# Designing a minibinder against DinB

The target is the damage-inducible protein DinB from Mucilaginibacter.

Target sequence: MENNQIKQQVNHAVEGFTSSASILNHWQGHRRLTRLVIEAFPEEELFNYAIGGMRPFAVMVHEMISIADAGIQDLFHNTSTPLAELSHHSGKCFACTKEEVLNLWDDVTHKIDTLWPLVPQQRFHEMMLAFGKFEGITSDLVLYWIDNEIHHRGQGYVYLRSLEIEPPAFWARY

Starting binder: SKIKKKIDDLFKALANSGGDLKVLDAADKEIAEIQALTAELPDGDDEDDKEKPREKRGFKGRADTLKEAVKKMKAAQ

This is the structural model for those sequences.
Amino acid sequence: MENNQIKQQVNHAVEGFTSSASILNHWQGHRRLTRLVIEAFPEEELFNYAIGGMRPFAVMVHEMISIADAGIQDLFHNTSTPLAELSHHSGKCFACTKEEVLNLWDDVTHKIDTLWPLVPQQRFHEMMLAFGKFEGITSDLVLYWIDNEIHHRGQGYVYLRSLEIEPPAFWARY
Amino acid sequence: SKIKKKIDDLFKALANSGGDLKVLDAADKEIAEIQALTAELPDGDDEDDKEKPREKRGFKGRADTLKEAVKKMKAAQ
Repeated sequence: MENNQIKQQVNHAVEGFTSSASILNHWQGHRRLTRLVIEAFPEEELFNYAIGGMRPFAVMVHEMISIADAGIQDLFHNTSTPLAELSHHSGKCFACTKEEVLNLWDDVTHKIDTLWPLVPQQRFHEMMLAFGKFEGITSDLVLYWIDNEIHHRGQGYVYLRSLEIEPPAFWARY
Repeated sequence: SKIKKKIDDLFKALANSGGDLKVLDAADKEIAEIQALTAELPDGDDEDDKEKPREKRGFKGRADTLKEAVKKMKAAQ
């Protein structure tokens, strides 16, 4: 009895550094900036321009959309979408116009806004098997989804600069 | 807008529901009303105002997503 009460008191004193609401705001701020980067590409270059054997930016955006969409759905529904079924791996049609790309981006943004606040808070502390392959603490896997978008946005900045197009200011996520 | 307020109010109710089936049943009715109101919005093709078609798509997407979320929340009871 007393040992359990002491352990509970110690555990209660160790408070979290951040909140799920703060992480959502962080993610959505980055997504707003990534959207501006997508908008800055001319349509032809969005789908066809690439450097050094890397993929066109539209392909990177499709990956970002697929991961975030499956991720938020699996986070809320407590499911695991197999990697092969993600749209960027499945051979399903991807958007053919810049307008379609932006619409798909916005669809995921709205799903994140809608589902994230309904996720039970304990879920973020549990183990998750992302995409049938990547096991880890749910909060760490969510950070991977966010990091993937930031990483590929950085590649988009390089593409825009090489095309002599001024990218959005990196602070435009505020 | 009226639709945005309905969505925001519904969101607050669901976040505080604790799985209460009366709240979830009421949410189904409100979602259906939001879907009907959203369907009545014009499909704008005004080249000078691309915000209205985007707003309609957003309302539709959020309402459809909430419908599936409520279905899941009910099944968990």

Every structure and outcome here is a computational prediction, judged at the binding interface rather than measured.

## M to R at position 73

Q: What does M to R at position 73, in the binder's third helix, do to binding?

A: Predicted binding becomes far weaker. Binder M73 rests against target F76, whereas the arginine variant cannot be placed reliably on the target. A charged group probably makes a poor substitute for methionine beside this aromatic ring. The starting design remains the running best.

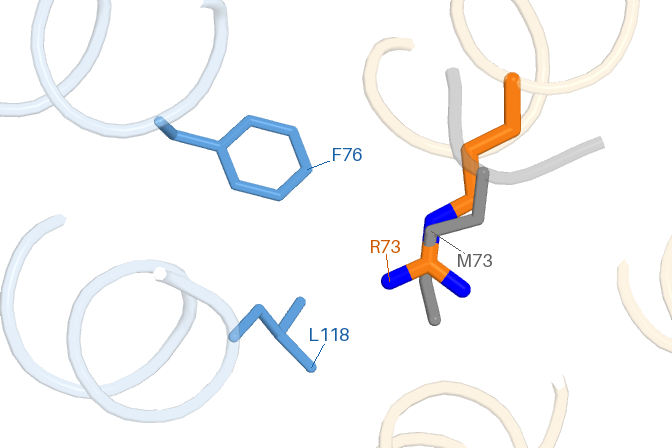
M to R at binder position 73 near target F76 and L118, with the old side chain gray, the new one orange and target residues blue. The close-ups each come from a single predicted structure, whose polar contacts are dashed; the text follows the consensus of the predictions, so the two can differ.

## P to K at position 53 and G to A at position 58

Q: If we change P to K at position 53 and G to A at position 58, do we lose affinity?

A: No, we are predicted to gain it. In the third helix, binder K53 grazes target E99, where proline had no lasting contact. Binder A58 settles against target H110, which glycine only brushed, while binder R62 loses its contact with that histidine. Replacing proline and glycine may also steady the helix, but neither mutation can be credited alone. Both carry forward.

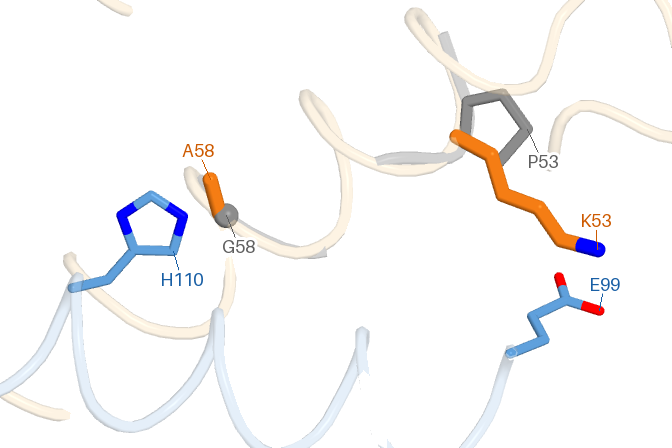
G to A at position 58 and P to K at position 53, with target E99 and H110.

## A to E at position 69

Q: Does A to E at position 69 gain or lose affinity compared with the running best?

A: It loses a great deal of predicted affinity. Binder A69, in the third helix, lies against target F76, and with glutamate no dependable bound arrangement emerges. The spot likely suits a small, nonpolar side chain, so alanine stays.

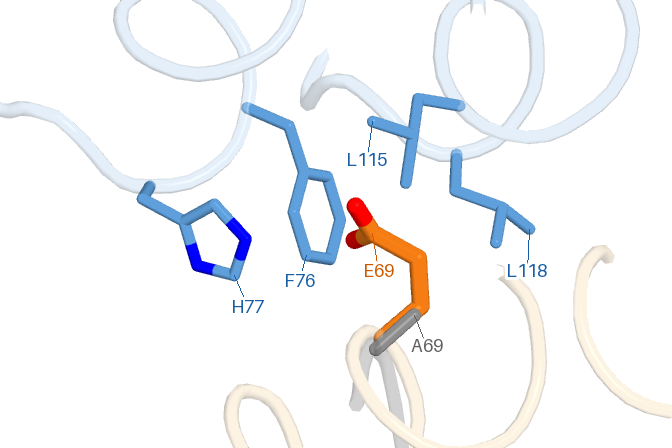
A to E at position 69, laid onto the earlier design's pose, with target F76, H77, L115 and L118.

## F to Y at position 11

Q: Does the design with F to Y at position 11 retain less affinity than the running best?

A: No, its computed affinity is about the same. Binder F11 reaches from the first helix to target P117 and L118, while tyrosine, with its added hydroxyl, holds no consistent contact. The contacts do not explain why this costs so little. The running best keeps F11.

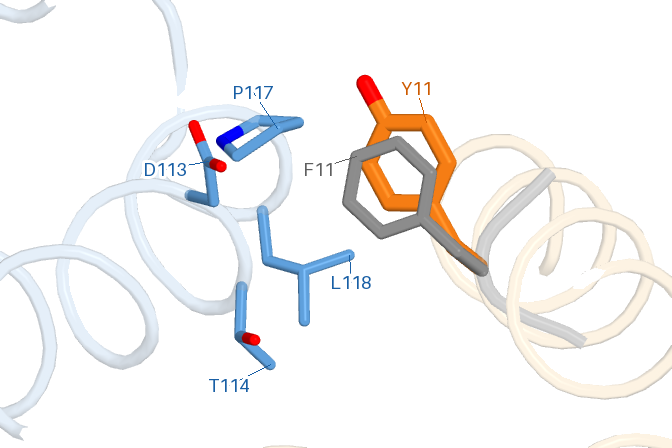
F to Y at position 11, with target D113, T114, P117 and L118.

## A to Y at position 15 and R to S at position 62

Q: With A to Y at position 15 and R to S at position 62, is binding stronger or weaker?

A: Far weaker, the prediction says. Beforehand, binder A15 in the first helix skims target L118, and binder R62 in the third hydrogen-bonds to target T114. The variant has no trustworthy placement. Crowding by tyrosine or loss of the arginine could be responsible, and neither mutation is kept.

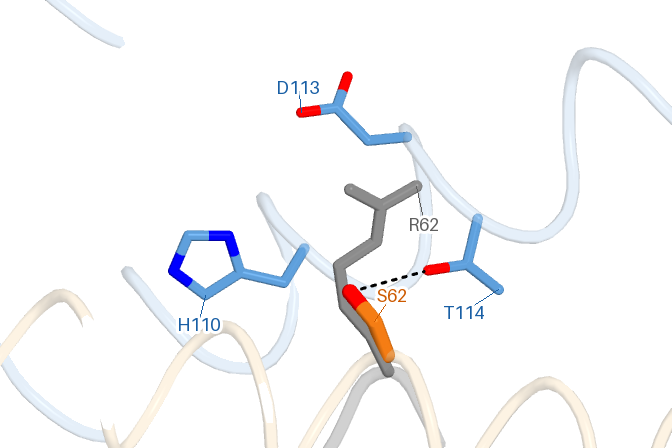
R to S at position 62, with target H110, D113 and T114.

## T to E at position 65

Q: What consequence does T to E at position 65 have for binding?

A: Modelled binding becomes weaker. Binder T65, in the third helix, sits against target T114 and L115. Glutamate keeps both contacts, reaches target K111 and hydrogen-bonds to target Q73. The cost of partly burying a charge beside leucine may outweigh these additions, and threonine stays.

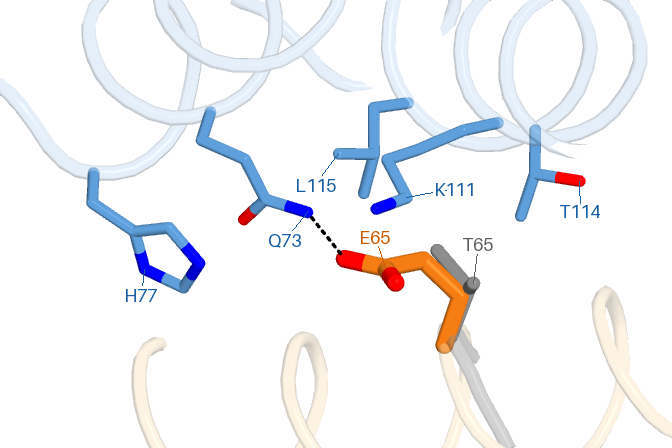
T to E at position 65, with target Q73, H77, K111, T114 and L115.

## G to V at position 61

Q: If we change G to V at position 61, do we lose affinity?

A: No, predicted affinity rises greatly. Binder G61 has no side chain and no stable contact, whereas valine presses against target D107 and K111. It probably fills a gap between the third helix and the target, meeting the carbon portions of those charged side chains. This design becomes the running best.

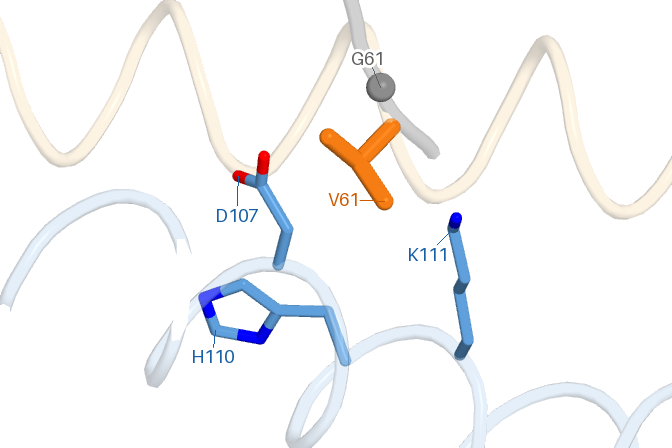
G to V at position 61, with target D107, H110 and K111.

## F to I at position 11

Q: Compared with the running best, does F to I at position 11 gain or lose affinity?

A: It gains affinity in the prediction. Binder F11 contacts target P117 and L118, while isoleucine keeps P117 and trades L118 for T114. A more compact, branched hydrophobic side chain seems to fit this patch better, and the mutation carries forward.

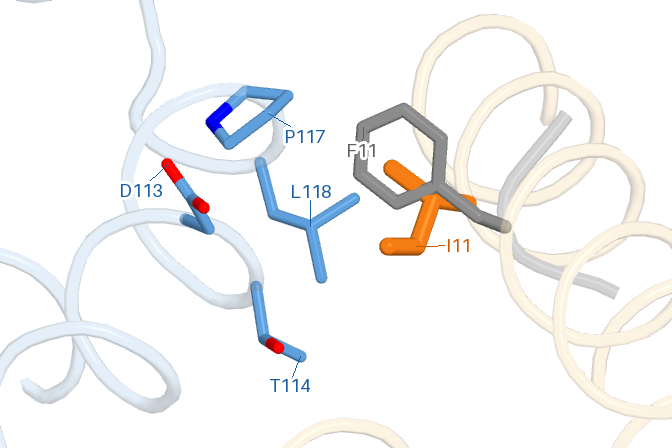
F to I at position 11, with target D113, T114, P117 and L118.

## A to R at position 58 and T to I at position 65

Q: With A to R at position 58 and T to I at position 65, does the binder retain less affinity?

A: No, it is expected to retain about the same. Binder R58 leans on target H110 as alanine did, and binder I65 adds target K111 to the contacts with T114 and L115. Binder R54 also gains a salt bridge to target D106. The extra contacts bring no clear net benefit, so the running best stands.

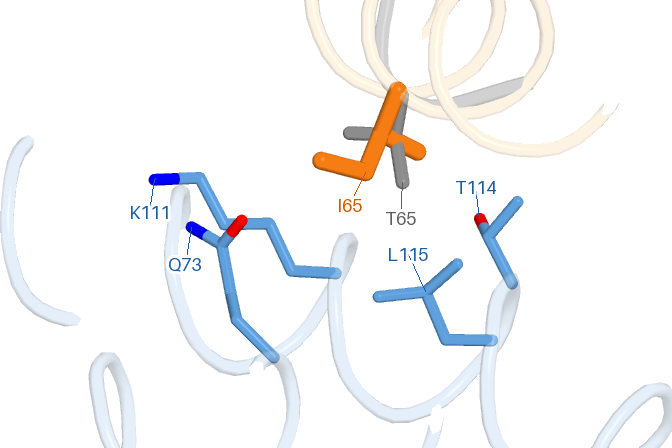
T to I at position 65, with target Q73, K111, T114 and L115.

## V to A at position 61 and E to Y at position 68

Q: Which word fits binding after V to A at position 61 and E to Y at position 68: stronger or weaker?

A: Weaker, as modelled. Binder A61 only brushes target D107 and H110, giving up valine's packing against D107 and K111. Farther along the third helix, binder Y68 lies against target H77, which glutamate hardly reached, while binder K72 loses its hydrogen bond to that residue's backbone.

Binder R54 gains a salt bridge to target D106, and binder T65 meets target K111. Losing valine is a plausible cause of the decline, given its earlier benefit, though tyrosine may contribute. Both mutations are dropped.

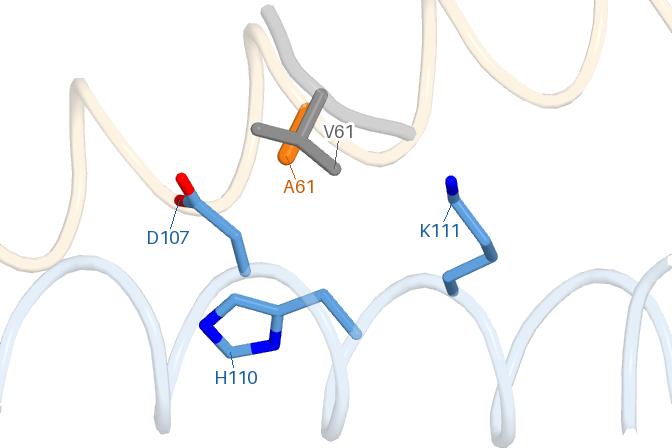
V to A at position 61, with target D107, H110 and K111.

## R to K at position 62 and E to W at position 68

Q: How do R to K at position 62 and E to W at position 68 affect binding?

A: Predicted binding is essentially unchanged. In the running best, binder R62 contacts target H110 and hydrogen-bonds to T114, and lysine keeps only the former. Binder W68 spreads over target Q73, F76 and L115, where glutamate merely skimmed H77.

Target K111 passes from binder V61 to T65, the valine meets target H110, and binder K72 loses its bond to the target H77 backbone. Gains and losses may cancel, and neither mutation is adopted.

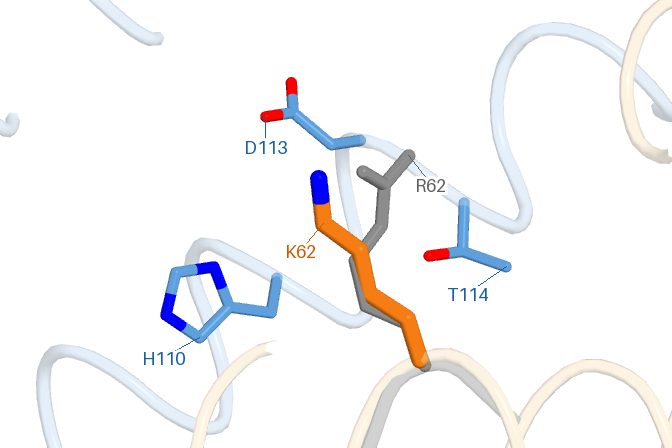
R to K at position 62, with target H110, D113 and T114.

## A to T at position 58 and A to N at position 69

Q: If we change A to T at position 58 and A to N at position 69, do we lose affinity?

A: Yes, computed affinity falls sharply. Binder T58 stays against target H110 and adds a hydrogen bond to it. Binder N69 keeps target F76, adds L115 and hydrogen-bonds to H77. Binder R54 gains a salt bridge to target D106, but binder V61 loses target K111, and binder K72 loses its bond to the target H77 backbone.

A larger, polar residue at 69 may be the trouble, as with glutamate, although this pair cannot establish that. Both alanines stay.

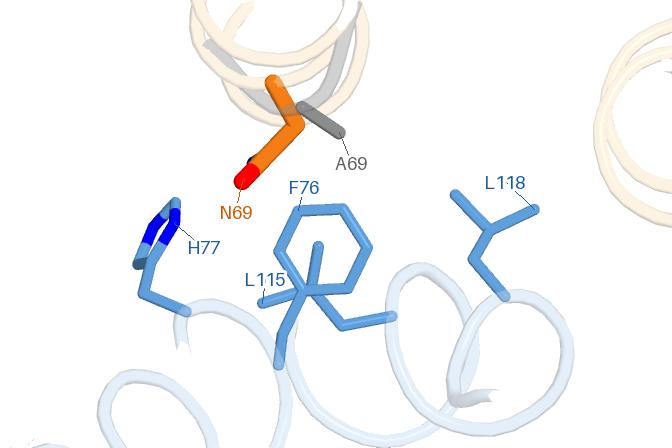
A to N at position 69, with target F76, H77, L115 and L118.

## E to T at position 68

Q: Does E to T at position 68 gain or lose affinity relative to the running best?

A: Neither; predicted affinity is roughly conserved. Binder E68 and its replacement both make only glancing contact with target H77, so the negative charge probably matters little here. The running best is unchanged.

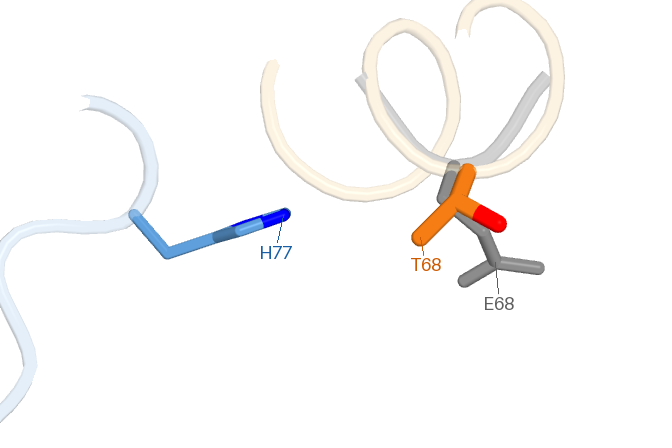
E to T at position 68, with target H77.

## L to Q at position 66

Q: Does L to Q at position 66 leave the binder with less affinity than the running best?

A: Yes, far less in the prediction. Both side chains reach from the third helix to target T114, but with glutamine, binder M73 loses its contact with target F76. Nonpolar leucine may help seat the helix in a way that a polar amide cannot. Leucine is retained.

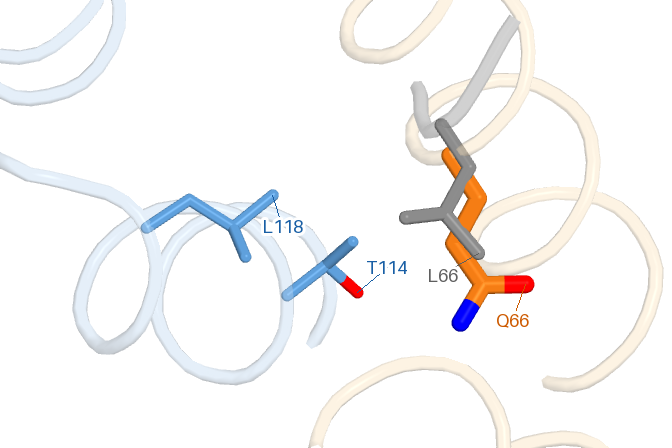
L to Q at position 66, with target T114 and L118.

## R to V at position 62

Q: Is binding stronger or weaker with R to V at position 62?

A: Neither; modelled binding is about equal. Binder R62 lies against target H110 and hydrogen-bonds to T114, while the shorter valine just grazes both. That hydrogen bond therefore appears dispensable, though arginine stays in the running best.

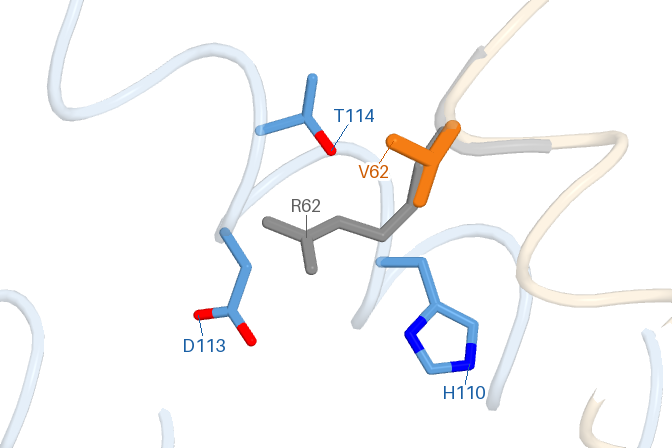
R to V at position 62, with target H110, D113 and T114.

## I to W at position 11

Q: What happens to binding with I to W at position 11?

A: It is predicted to become far weaker. Binder I11 nestles against target T114 and P117, but the tryptophan variant finds no convincing way to sit on the target. Its double ring is probably too bulky for a site that accommodates phenylalanine and tyrosine. Isoleucine stays.

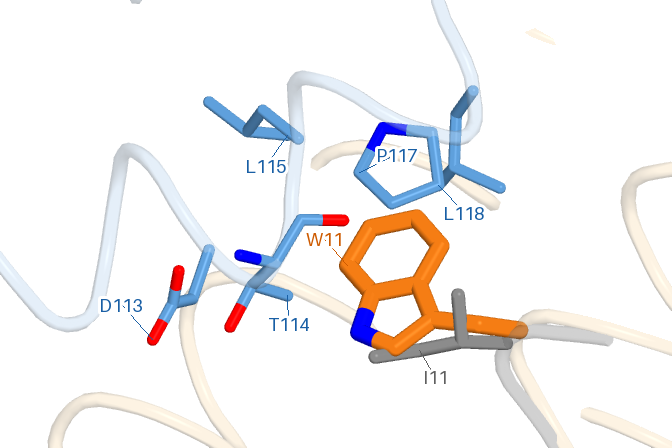
I to W at position 11, laid onto the earlier design's pose, with target D113, T114, L115, P117 and L118.

## T to A at position 65

Q: If we change T to A at position 65, do we lose affinity?

A: No, expected affinity is about the same. Binder A65 keeps threonine's contact with target L115 but loses T114, while binder L14 gains a contact with target L118. Threonine's hydroxyl seems unnecessary, but the mutation offers no clear gain and is not carried forward.

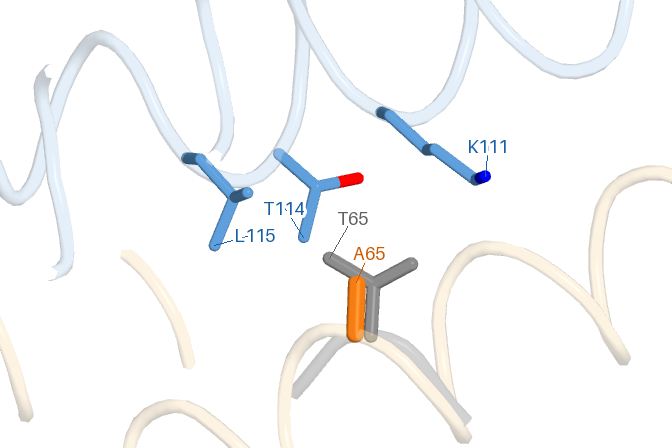
T to A at position 65, with target K111, T114 and L115.

## What this target wants from a binder

The overall best design carries F to I at position 11, P to K at position 53, G to A at position 58 and G to V at position 61. It is predicted to bind far better than the start, and its interface is modelled with confidence.

Final binder: SKIKKKIDDLIKALANSGGDLKVLDAADKEIAEIQALTAELPDGDDEDDKEKKREKRAFKVRADTLKEAVKKMKAAQ

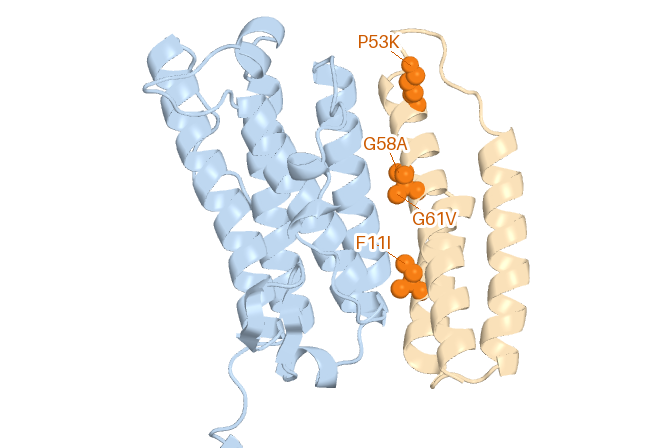
The whole final complex, with the target pale blue, the binder pale orange and side chains that differ from the start as orange spheres.

The predictions favor a binder whose third helix lays well-fitted nonpolar side chains against the target's helices. Binder V61, against target D107 and K111, gives the clearest single gain. Leucine is favored at 66 against target T114, as are alanine at 69 and methionine at 73 against target F76. From the first helix, isoleucine at 11 suits target T114 and P117. Binder K53 and A58 are favored as a pair, with the alanine meeting target H110.

Around this core, binder R57 forms salt bridges with target E100 and D107, and binder K72 hydrogen-bonds to the target H77 backbone, though no mutation tests either residue. Binder positions 62, 65 and 68 are more forgiving, accepting valine, alanine and threonine respectively.

The predictions argue against charged or polar replacements at binder positions 66, 69 and 73, glutamate at 65, tryptophan at 11 and probably shrinking the valine at 61. They favor matching each site's size and polarity over simply adding contacts or hydrogen bonds.